Designing a minibinder for a Bacteroidales cyclic nucleotide-binding domain

The target is a cyclic nucleotide-binding domain-containing protein from Bacteroidales.

Target sequence: MMSLKELKKYLTHRVPFPDREFDALMKKGKELRFKARMPIIKTGDVDENVYIVRDGMVRGVFFANGRENTIYFAFPGDFVASTASLSLGLPAQITMEAFFETVVTVIPMAEFLKMAERSPVFMRWMTEWFLGQIWTIERKRTILAGDASERYDALILRRPELIQQVPIKAIASYLGIAETSLSRLRNPKNRSSKKTSK

Starting binder sequence: MSEKEELNEFMKNLAPKLEKAIDFLEEVADGDDEYVKDLIKDIKEFIKDVREYIKHGEPSKPLFKSMLRLLYKLILRFLR

Folding the sequences together gives this model.
């Protein structure tokens, strides 16, 4: 499980996160544990909390056209929330599912808002963090351009960490391709005896 | 420079950076004009909110909610 010290270091690595504000926010948090495949936020719920992943993995999914569609993954150190609920008070449109047994720290969004009102350093951190999230979402759109092989190549180029951390079935769902197609693309193909032996 | 002055400088520099992002999106918009047009509109709304923050010097709640709304709209387009 990611410790508070490790989490602080993770959050400040790319965007400065003030130590005092971090400590104050984490004191408002509660630790919750979710069994594998349990929803942390369900489609249809109005949820006004921020969830910080401490251990395990969360994935954002929705069902359309009889298919499971994976939008994103969240790893230890990442934040998970219903942006529909936090911005407009609307029901969540995707389910945030504990893919593995997952531990989160839950903090009401109101605590983040109170901190942003009184801490210019935290307001700057939140702004930079949101800009980074926009980039992450747009990066997925660029990965999904093209056929199965092109999607896999783009994933390796732009999000290689997903290959290392995410099971093949979940990667296939993220790319919108069949698991068997992904398995073929990942194998050192051409172990086939197609004419190389001669 | 104080923390508030650093935030104000950051916000003043943010609007031009977002305008450059719009210019980039207009240059690479070659296949999904509707998606890119909607995204540019949402970024322009966010720029307006940033400028109102700079102008009035007010803390955070409307601007913070505006950031969440932009992120929500990006996710929502992904569901379509």
């Amino acid at each position: 499980m990611m410790s508070l010290k490790e989490l602080k270091k993770y959050l400040t690595h790319r965007v400065p996160f003030p130590d005092r504000e971090f400590d104050a926010l984490m004191k408002k948090g509660k630790e919750l544990r979710f069994k594998a495949r349990m929803p942390i936020i369900k489609t249809g719920d109005v949820d006004e909390n921020v969830y910080i992943v401490r251990d395990g993995m969360v994935r954002g999914v929705f069902f359309a056209n009889g298919r499971e569609n994976t939008i994103y993954f969240a790893f230890p150190g990442d934040f998970v929330a219903s942006t529909a609920s936090l911005s407009l008070g609307l029901p969540a449109q995707i389910t945030m599912e504990a893919f593995f047994e997952t531990v989160v720290t839950v903090i009401p969004m109101a605590e983040f808002l109170k901190m942003a009102e009184r801490s210019p350093v935290f307001m700057r951190w939140m702004t930079e963090w949101f800009l980074g999230q926009i980039w992450t979402i747009e990066r997925k759109r660029t990965i999904l351009a093209g056929d199965a092989s092109e999607r896999y190549d783009a994933l390796i180029l732009r999000r290689p960490e997903l290959i290392q951390q995410v099971p093949i079935k979940a990667i296939a769902s993220y790319l919108g391709i069949a698991e068997t197609s992904l398995s073929r693309l990942r194998n050192p193909k051409n172990r086939s005896s197609k004419k190389t032996s001669k | 420079m104080s923390e508030k002055e650093e935030l104000n400088e950051f916000m003043k520099n943010l609007a031009p950076k977002l305008e450059k992002a719009i210019d980039f999106l207009e240059e690479v918009a070659d296949g999904d004009d509707e998606y890119v047009k909607d995204l540019i509109k949402d970024i322009k709304e966010f720029i307006k909110d940033v400028r109102e923050y700079i102008k009035h010097g007010e803390p955070s709640k409307p601007l913070f909610k505006s950031m969440l709304r932009l992120l929500y709209k990006l996710i929502l387009r992904f569901l379509r």

Every structure and binding effect described here is a computed prediction, and none has been measured.

1. The starting design is the current lead, and its Phe64, in helix 3, lies against the target's Met109, Leu113, Met126 and Phe130. Would the F64Y variant be expected to bind less well? Yes, weaker binding is predicted. Tyr64 keeps Leu113 and Met126 but loses Met109 and Phe130. The added hydroxyl probably fits poorly among these nonpolar side chains, where it finds no evident hydrogen-bond partner. Phe64 stays.

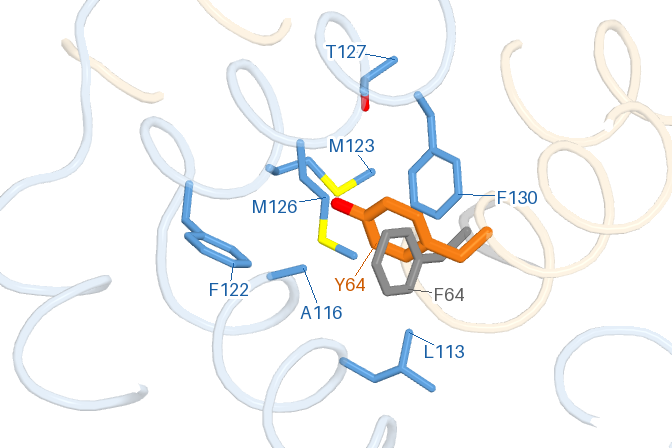
The F64Y swap, with the old side chain gray, the new one orange and target residues, including Leu113, Met126 and Phe130, blue. These views use one predicted model apiece and draw its polar contacts as dashes; the discussion ignores those that don't recur across predictions.

2. The binder's Ile75, further along helix 3, touches the target's Ile137. Does I75Y enhance predicted binding? No, predicted binding is about the same. Tyr75 retains Ile137 and also reaches the target's Ile71. There seems to be room for a ring here, but the extra contact brings no clear benefit, and the swap is dropped.

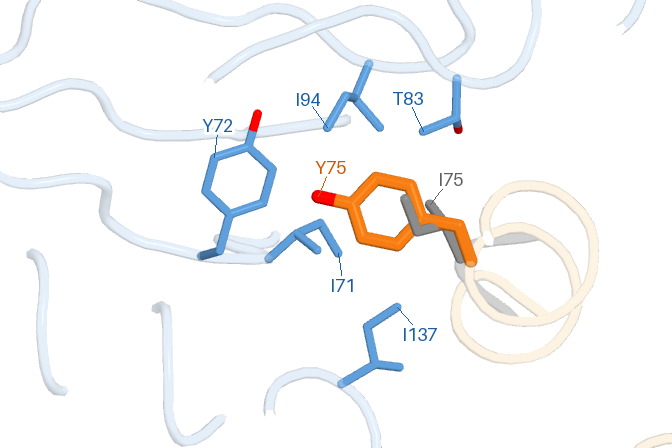
The I75Y swap near target residues including Ile71 and Ile137.

3. Leu68 in the binder's helix 3 meets the target's Leu86, Ser87 and Phe130. Is L68M best labelled beneficial, detrimental or neutral? Beneficial, by prediction. Met68 holds Leu86 and Ser87 while giving up Phe130. The binder's Phe46 and Leu70 now touch Phe130, and its Phe64 trades that residue for Leu86. A flexible, unbranched methionine may let the neighboring nonpolar side chains settle together more comfortably. This variant becomes the current lead.

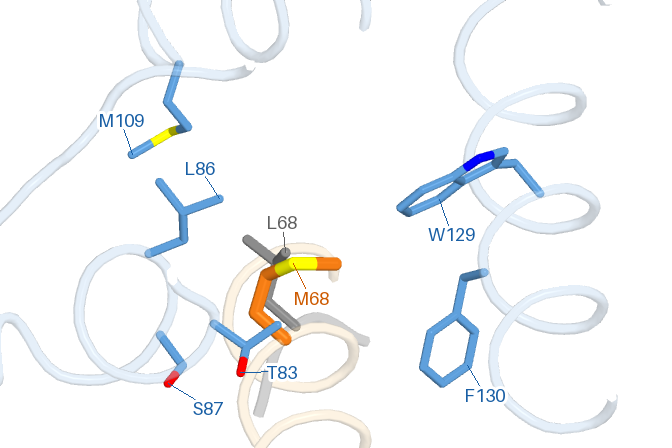
The L68M swap among target residues including Leu86, Ser87 and Phe130.

4. Near the end of helix 3, the binder's Leu79 nestles against the target's Phe62, Gln93 and Ile94. If L79G were made, would modelled binding suffer? Yes, it is predicted to suffer badly. Gly79 only grazes the target's Phe62 and Ile71. The binder's Leu71 also loses Thr83 and Ile134, and its Lys61 loses Leu113, though Lys4 gains Pro120. Removing the side chain probably takes away a hydrophobic anchor, and glycine may loosen the helix end too. Leu79 is kept.

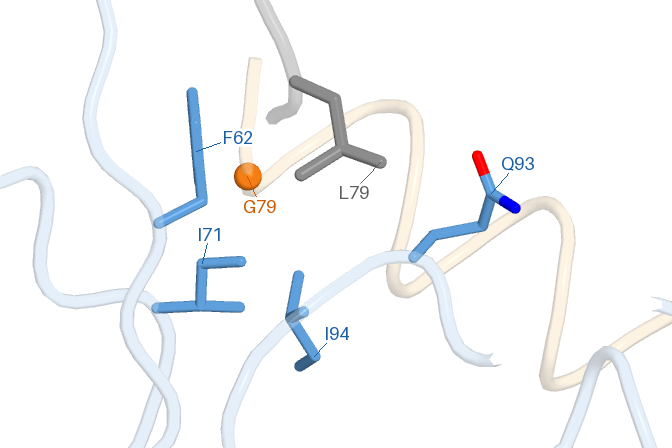
The L79G swap beside the target's Phe62, Ile71, Gln93 and Ile94.

5. The binder's Leu74, in helix 3, rests against Ile134 and Ile137 on a target helix. Is the L74F variant predicted to bind less well than the current lead? Yes, its computed binding is weaker. Phe74 touches the same isoleucines, so the contacts do not explain the decline. A broad, rigid ring may simply suit the space less well than leucine, which remains in place.

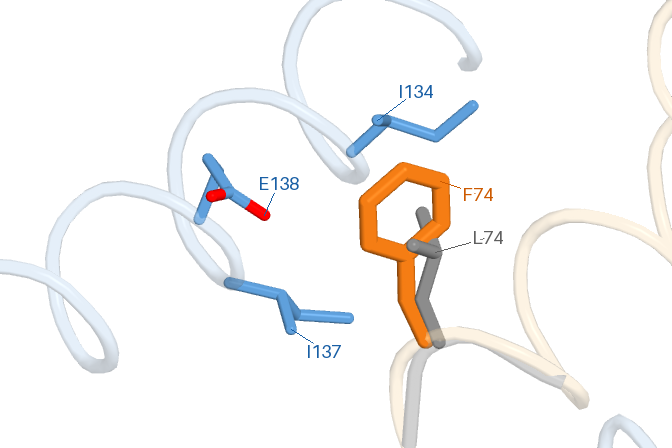
The L74F swap next to the target's Ile134, Ile137 and Glu138.

6. Arg69, in the binder's helix 3, just brushes the target's Ser87 and Leu88. Would weaker binding be expected from R69Y? No, better binding is predicted. Tyr69 makes a steady contact with Leu88. An aromatic face is plausibly a better cover for that leucine than a mobile, charged arginine. The design carrying both L68M and R69Y is now the current lead.

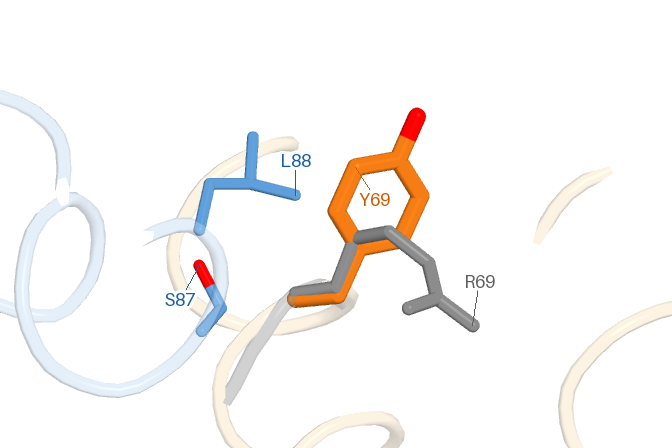
The R69Y swap alongside the target's Ser87 and Leu88.

7. The binder's Ile43 sits in helix 2 and has no lasting contact with the target. Is I43L predicted to enhance binding? No, computed binding is essentially unaltered. Leu43 is likewise out of contact, although the binder's Leu70 picks up the target's Ile134. Exchanging similar nonpolar side chains away from the interface seems to matter little, and the current lead stands.

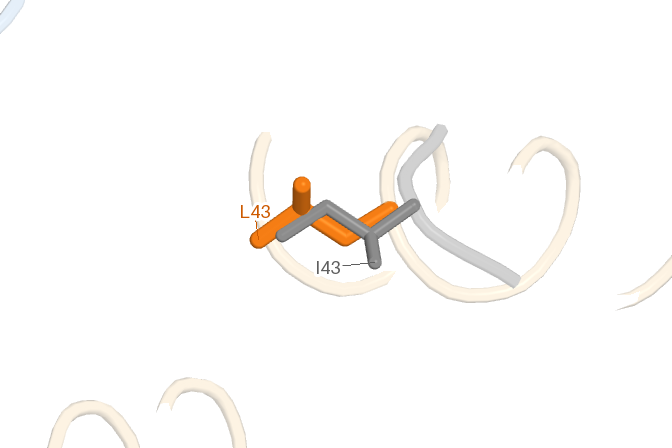
The I43L swap, with no target residue close enough to be drawn.

8. Arg80 ends the binder chain, just beyond helix 3, and does not steadily touch the target. Which label fits R80Y: beneficial, detrimental or neutral? Neutral is the prediction. Tyr80 finds no steady partner either. The same substitution helped at position 69, probably because a target leucine lay within reach there. This swap is not carried forward.

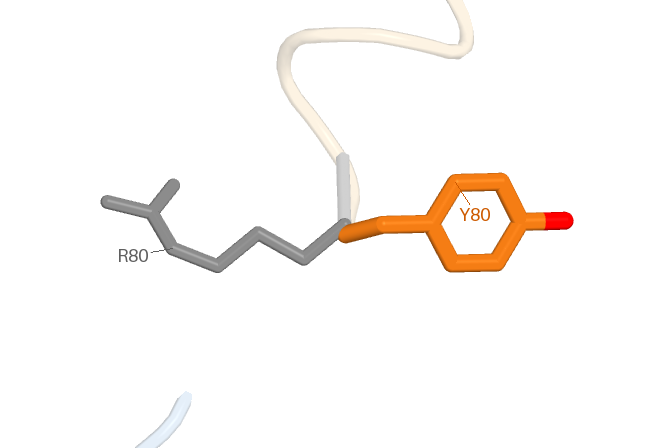
The R80Y swap, with no target residue near enough to appear.

9. Lys4, early in the binder's helix 1, leans on the target's Pro120. If K4Q were made, would predicted binding suffer? No, it is expected to hold steady. Gln4 keeps that contact, suggesting that the proline meets the carbon portion of either side chain and has no need of a charge. Elsewhere, the binder's Ser60 loses a backbone hydrogen bond to the target's Glu117 at no evident cost. Lys4 stays.

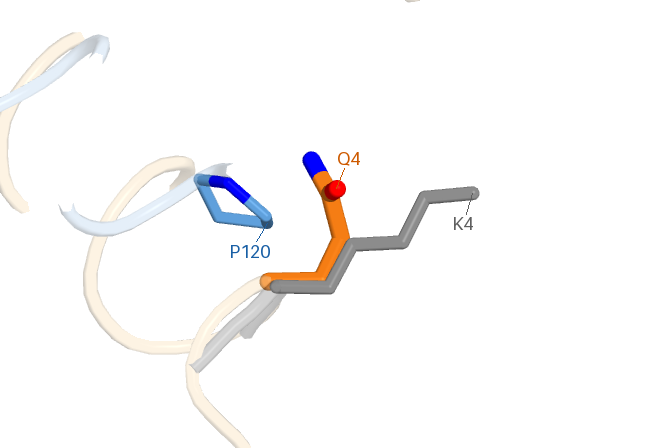
The K4Q swap beside the target's Pro120.

10. The binder's Tyr72, in helix 3, spans the target's Thr83, Ala84, Leu88 and Gln93. Would the Y72L variant be predicted to bind less well than the current lead? Yes, its modelled binding is far weaker. The binder shifts on the target, and Leu72 touches Leu86 in place of the former partners. The binder's Ser60 also parts from Ala116, Glu117 and Met123. Leucine lacks both the reach and the hydroxyl of tyrosine, which probably helps fix the binder's position, though this swap cannot tell which feature matters more. Tyr72 is retained.

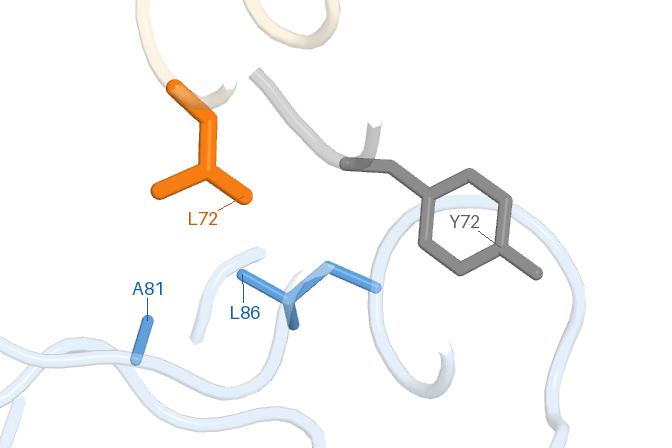
The Y72L swap, with the old binder laid onto the new pose and the target's Ala81 and Leu86 drawn.

11. Toward the start of helix 3, the binder's Leu63 presses against the target's Met123. Would the L63A variant be expected to bind less well? Yes, much weaker binding is predicted. Ala63 hardly reaches Met123. The binder's Tyr53 loses that methionine too and its Ser60 loses Ala116 and Glu117, while Pro59 gains Met123 and Leu70 gains Ile134. The short side chain likely leaves a gap in the hydrophobic cluster around Met123. Leu63 stays, a reminder that a residue with few partners can still matter greatly.

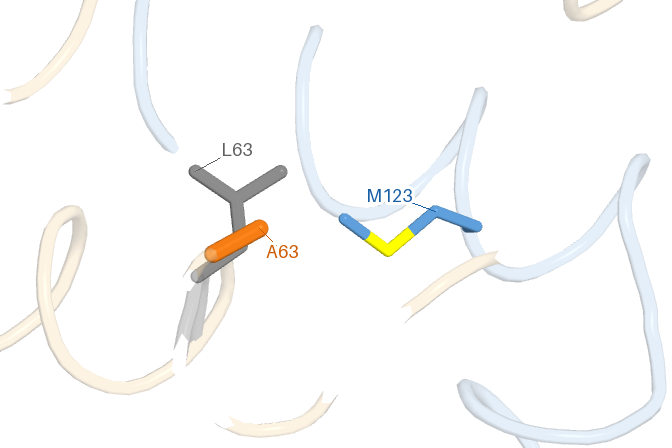
The L63A swap next to the target's Met123.

12. Met67, in the binder's helix 3, contacts the target's Thr127 and Phe130. Does M67Q enhance predicted binding? No, modelled binding is roughly unchanged. Gln67 stays against Phe130 and forms a hydrogen bond to Thr127. The binder's Pro62, Lys65 and Tyr69 gain Leu113, Met109 and Ser87 respectively, while Tyr53 loses Met123 and Ser60 loses Ala116 and Glu117. Glutamine is close to methionine in length, and its hydrogen bond may offset the cost of burying a polar group. The current lead keeps Met67.

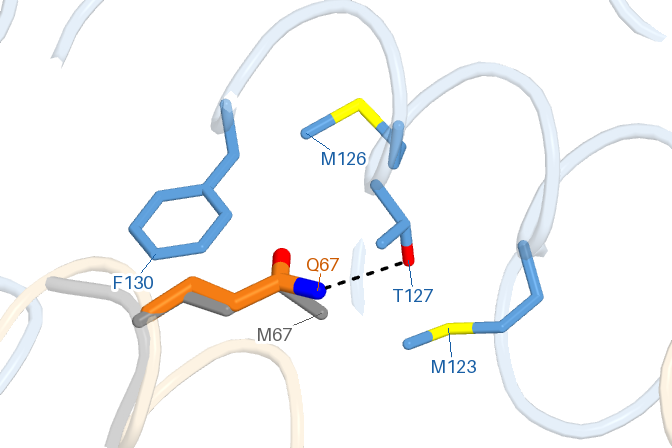
The M67Q swap among the target's Met123, Met126, Thr127 and Phe130.

13. The binder's Pro59, in the loop before helix 3, makes only glancing contact with the target's Glu117. Should P59A be called beneficial, detrimental or neutral? Neutral, as computed. Ala59 skims Glu117 just as lightly. This edge of the interface apparently does not depend on proline's rigid ring, and the swap is set aside.

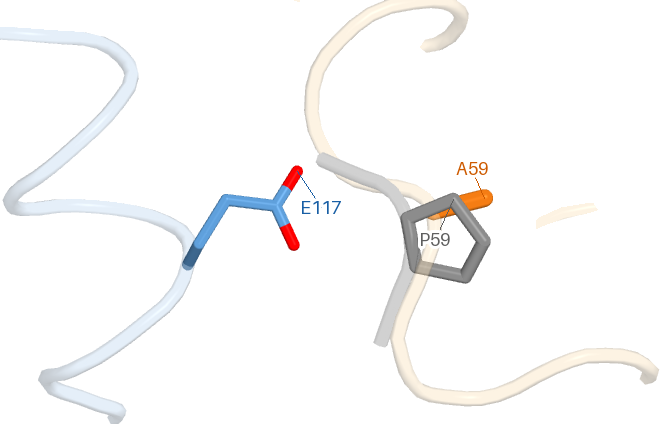
The P59A swap near the target's Glu117.

14. From helix 2, the binder's Tyr53 reaches the target's Met123. If Y53V were made, would computed binding suffer? No, it is predicted to stay about level. Val53 has no steady target contact, the binder's Met11 loses Met123, and its Ser60 loses Ala116 and Glu117. Meanwhile the binder's Glu6 forms a salt bridge with Arg124, and Pro59 settles against Glu117 and Arg118. These gains may balance the losses, or Tyr53 may contribute little to begin with. Either reading suggests that losing the Tyr53 and Ser60 contacts does not alone explain the large drop with L63A. The current lead is unchanged.

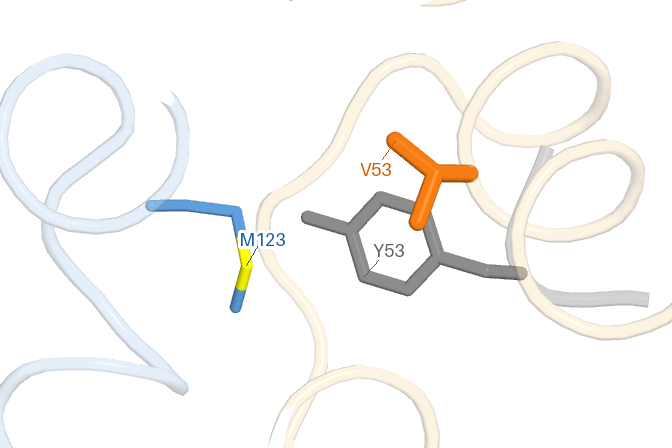
The Y53V swap by the target's Met123.

15. The binder's Leu76, in helix 3, has only faint contact with the target's Gln93. Is the L76I variant predicted to bind less well than the current lead? No, it is expected to bind about as well. Ile76 is similarly marginal, and the binder's Tyr72 and Leu79 both lose Gln93. That glutamine therefore seems a minor part of what those residues contribute. The swap is not adopted.

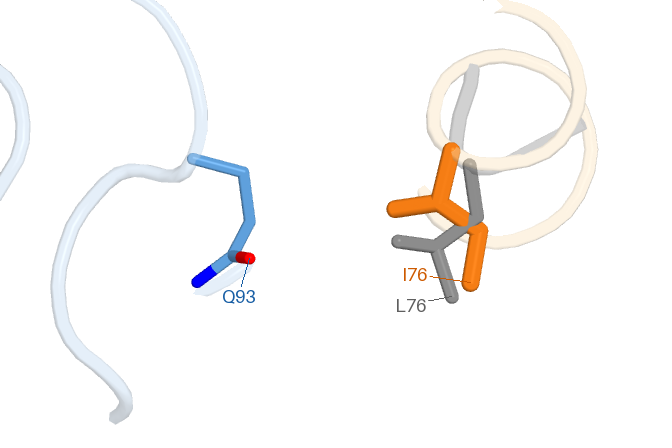
The L76I swap close to the target's Gln93.

The best design overall carries L68M and R69Y. It is predicted to bind better than the starting design, with a confidently modelled interface.

Final binder sequence: MSEKEELNEFMKNLAPKLEKAIDFLEEVADGDDEYVKDLIKDIKEFIKDVREYIKHGEPSKPLFKSMMYLLYKLILRFLR

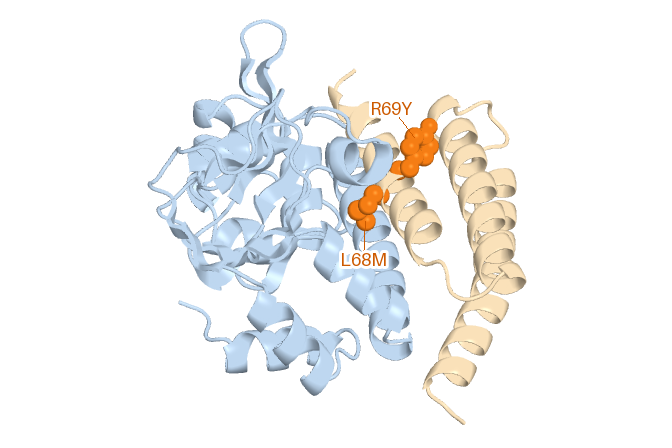
The whole final complex, with the target pale blue, the binder pale orange and the side chains that differ from the start as orange spheres.

For this target, the predictions favor a largely hydrophobic face on the binder's helix 3. Three positions carry the clearest weight: Leu63 against the target's Met123, Tyr72 across Thr83, Ala84 and Leu88, and Leu79 against Phe62 and Ile94. Each appears to need its bulk, since the smaller replacement tried at each brings a large predicted loss. Shape and polarity also count, with phenylalanine favored over tyrosine at 64 and leucine over phenylalanine at 74. Beside the target's Leu86, Ser87 and Leu88, the predictions prefer a flexible methionine at 68 and an aromatic tyrosine at 69. Position 67 accepts methionine or a glutamine that can hydrogen-bond to Thr127.

The binder's Leu7, Phe10, Met11, Tyr35, Leu71 and Phe78 also line the modelled interface, but no swap tests their importance. Positions 4, 43, 53, 59, 75, 76 and 80 tolerate the swaps tried without clear gain. The predictions argue against shrinking the anchors at 63, 72 and 79, adding a hydroxyl to the ring at 64, or putting a phenylalanine ring at 74.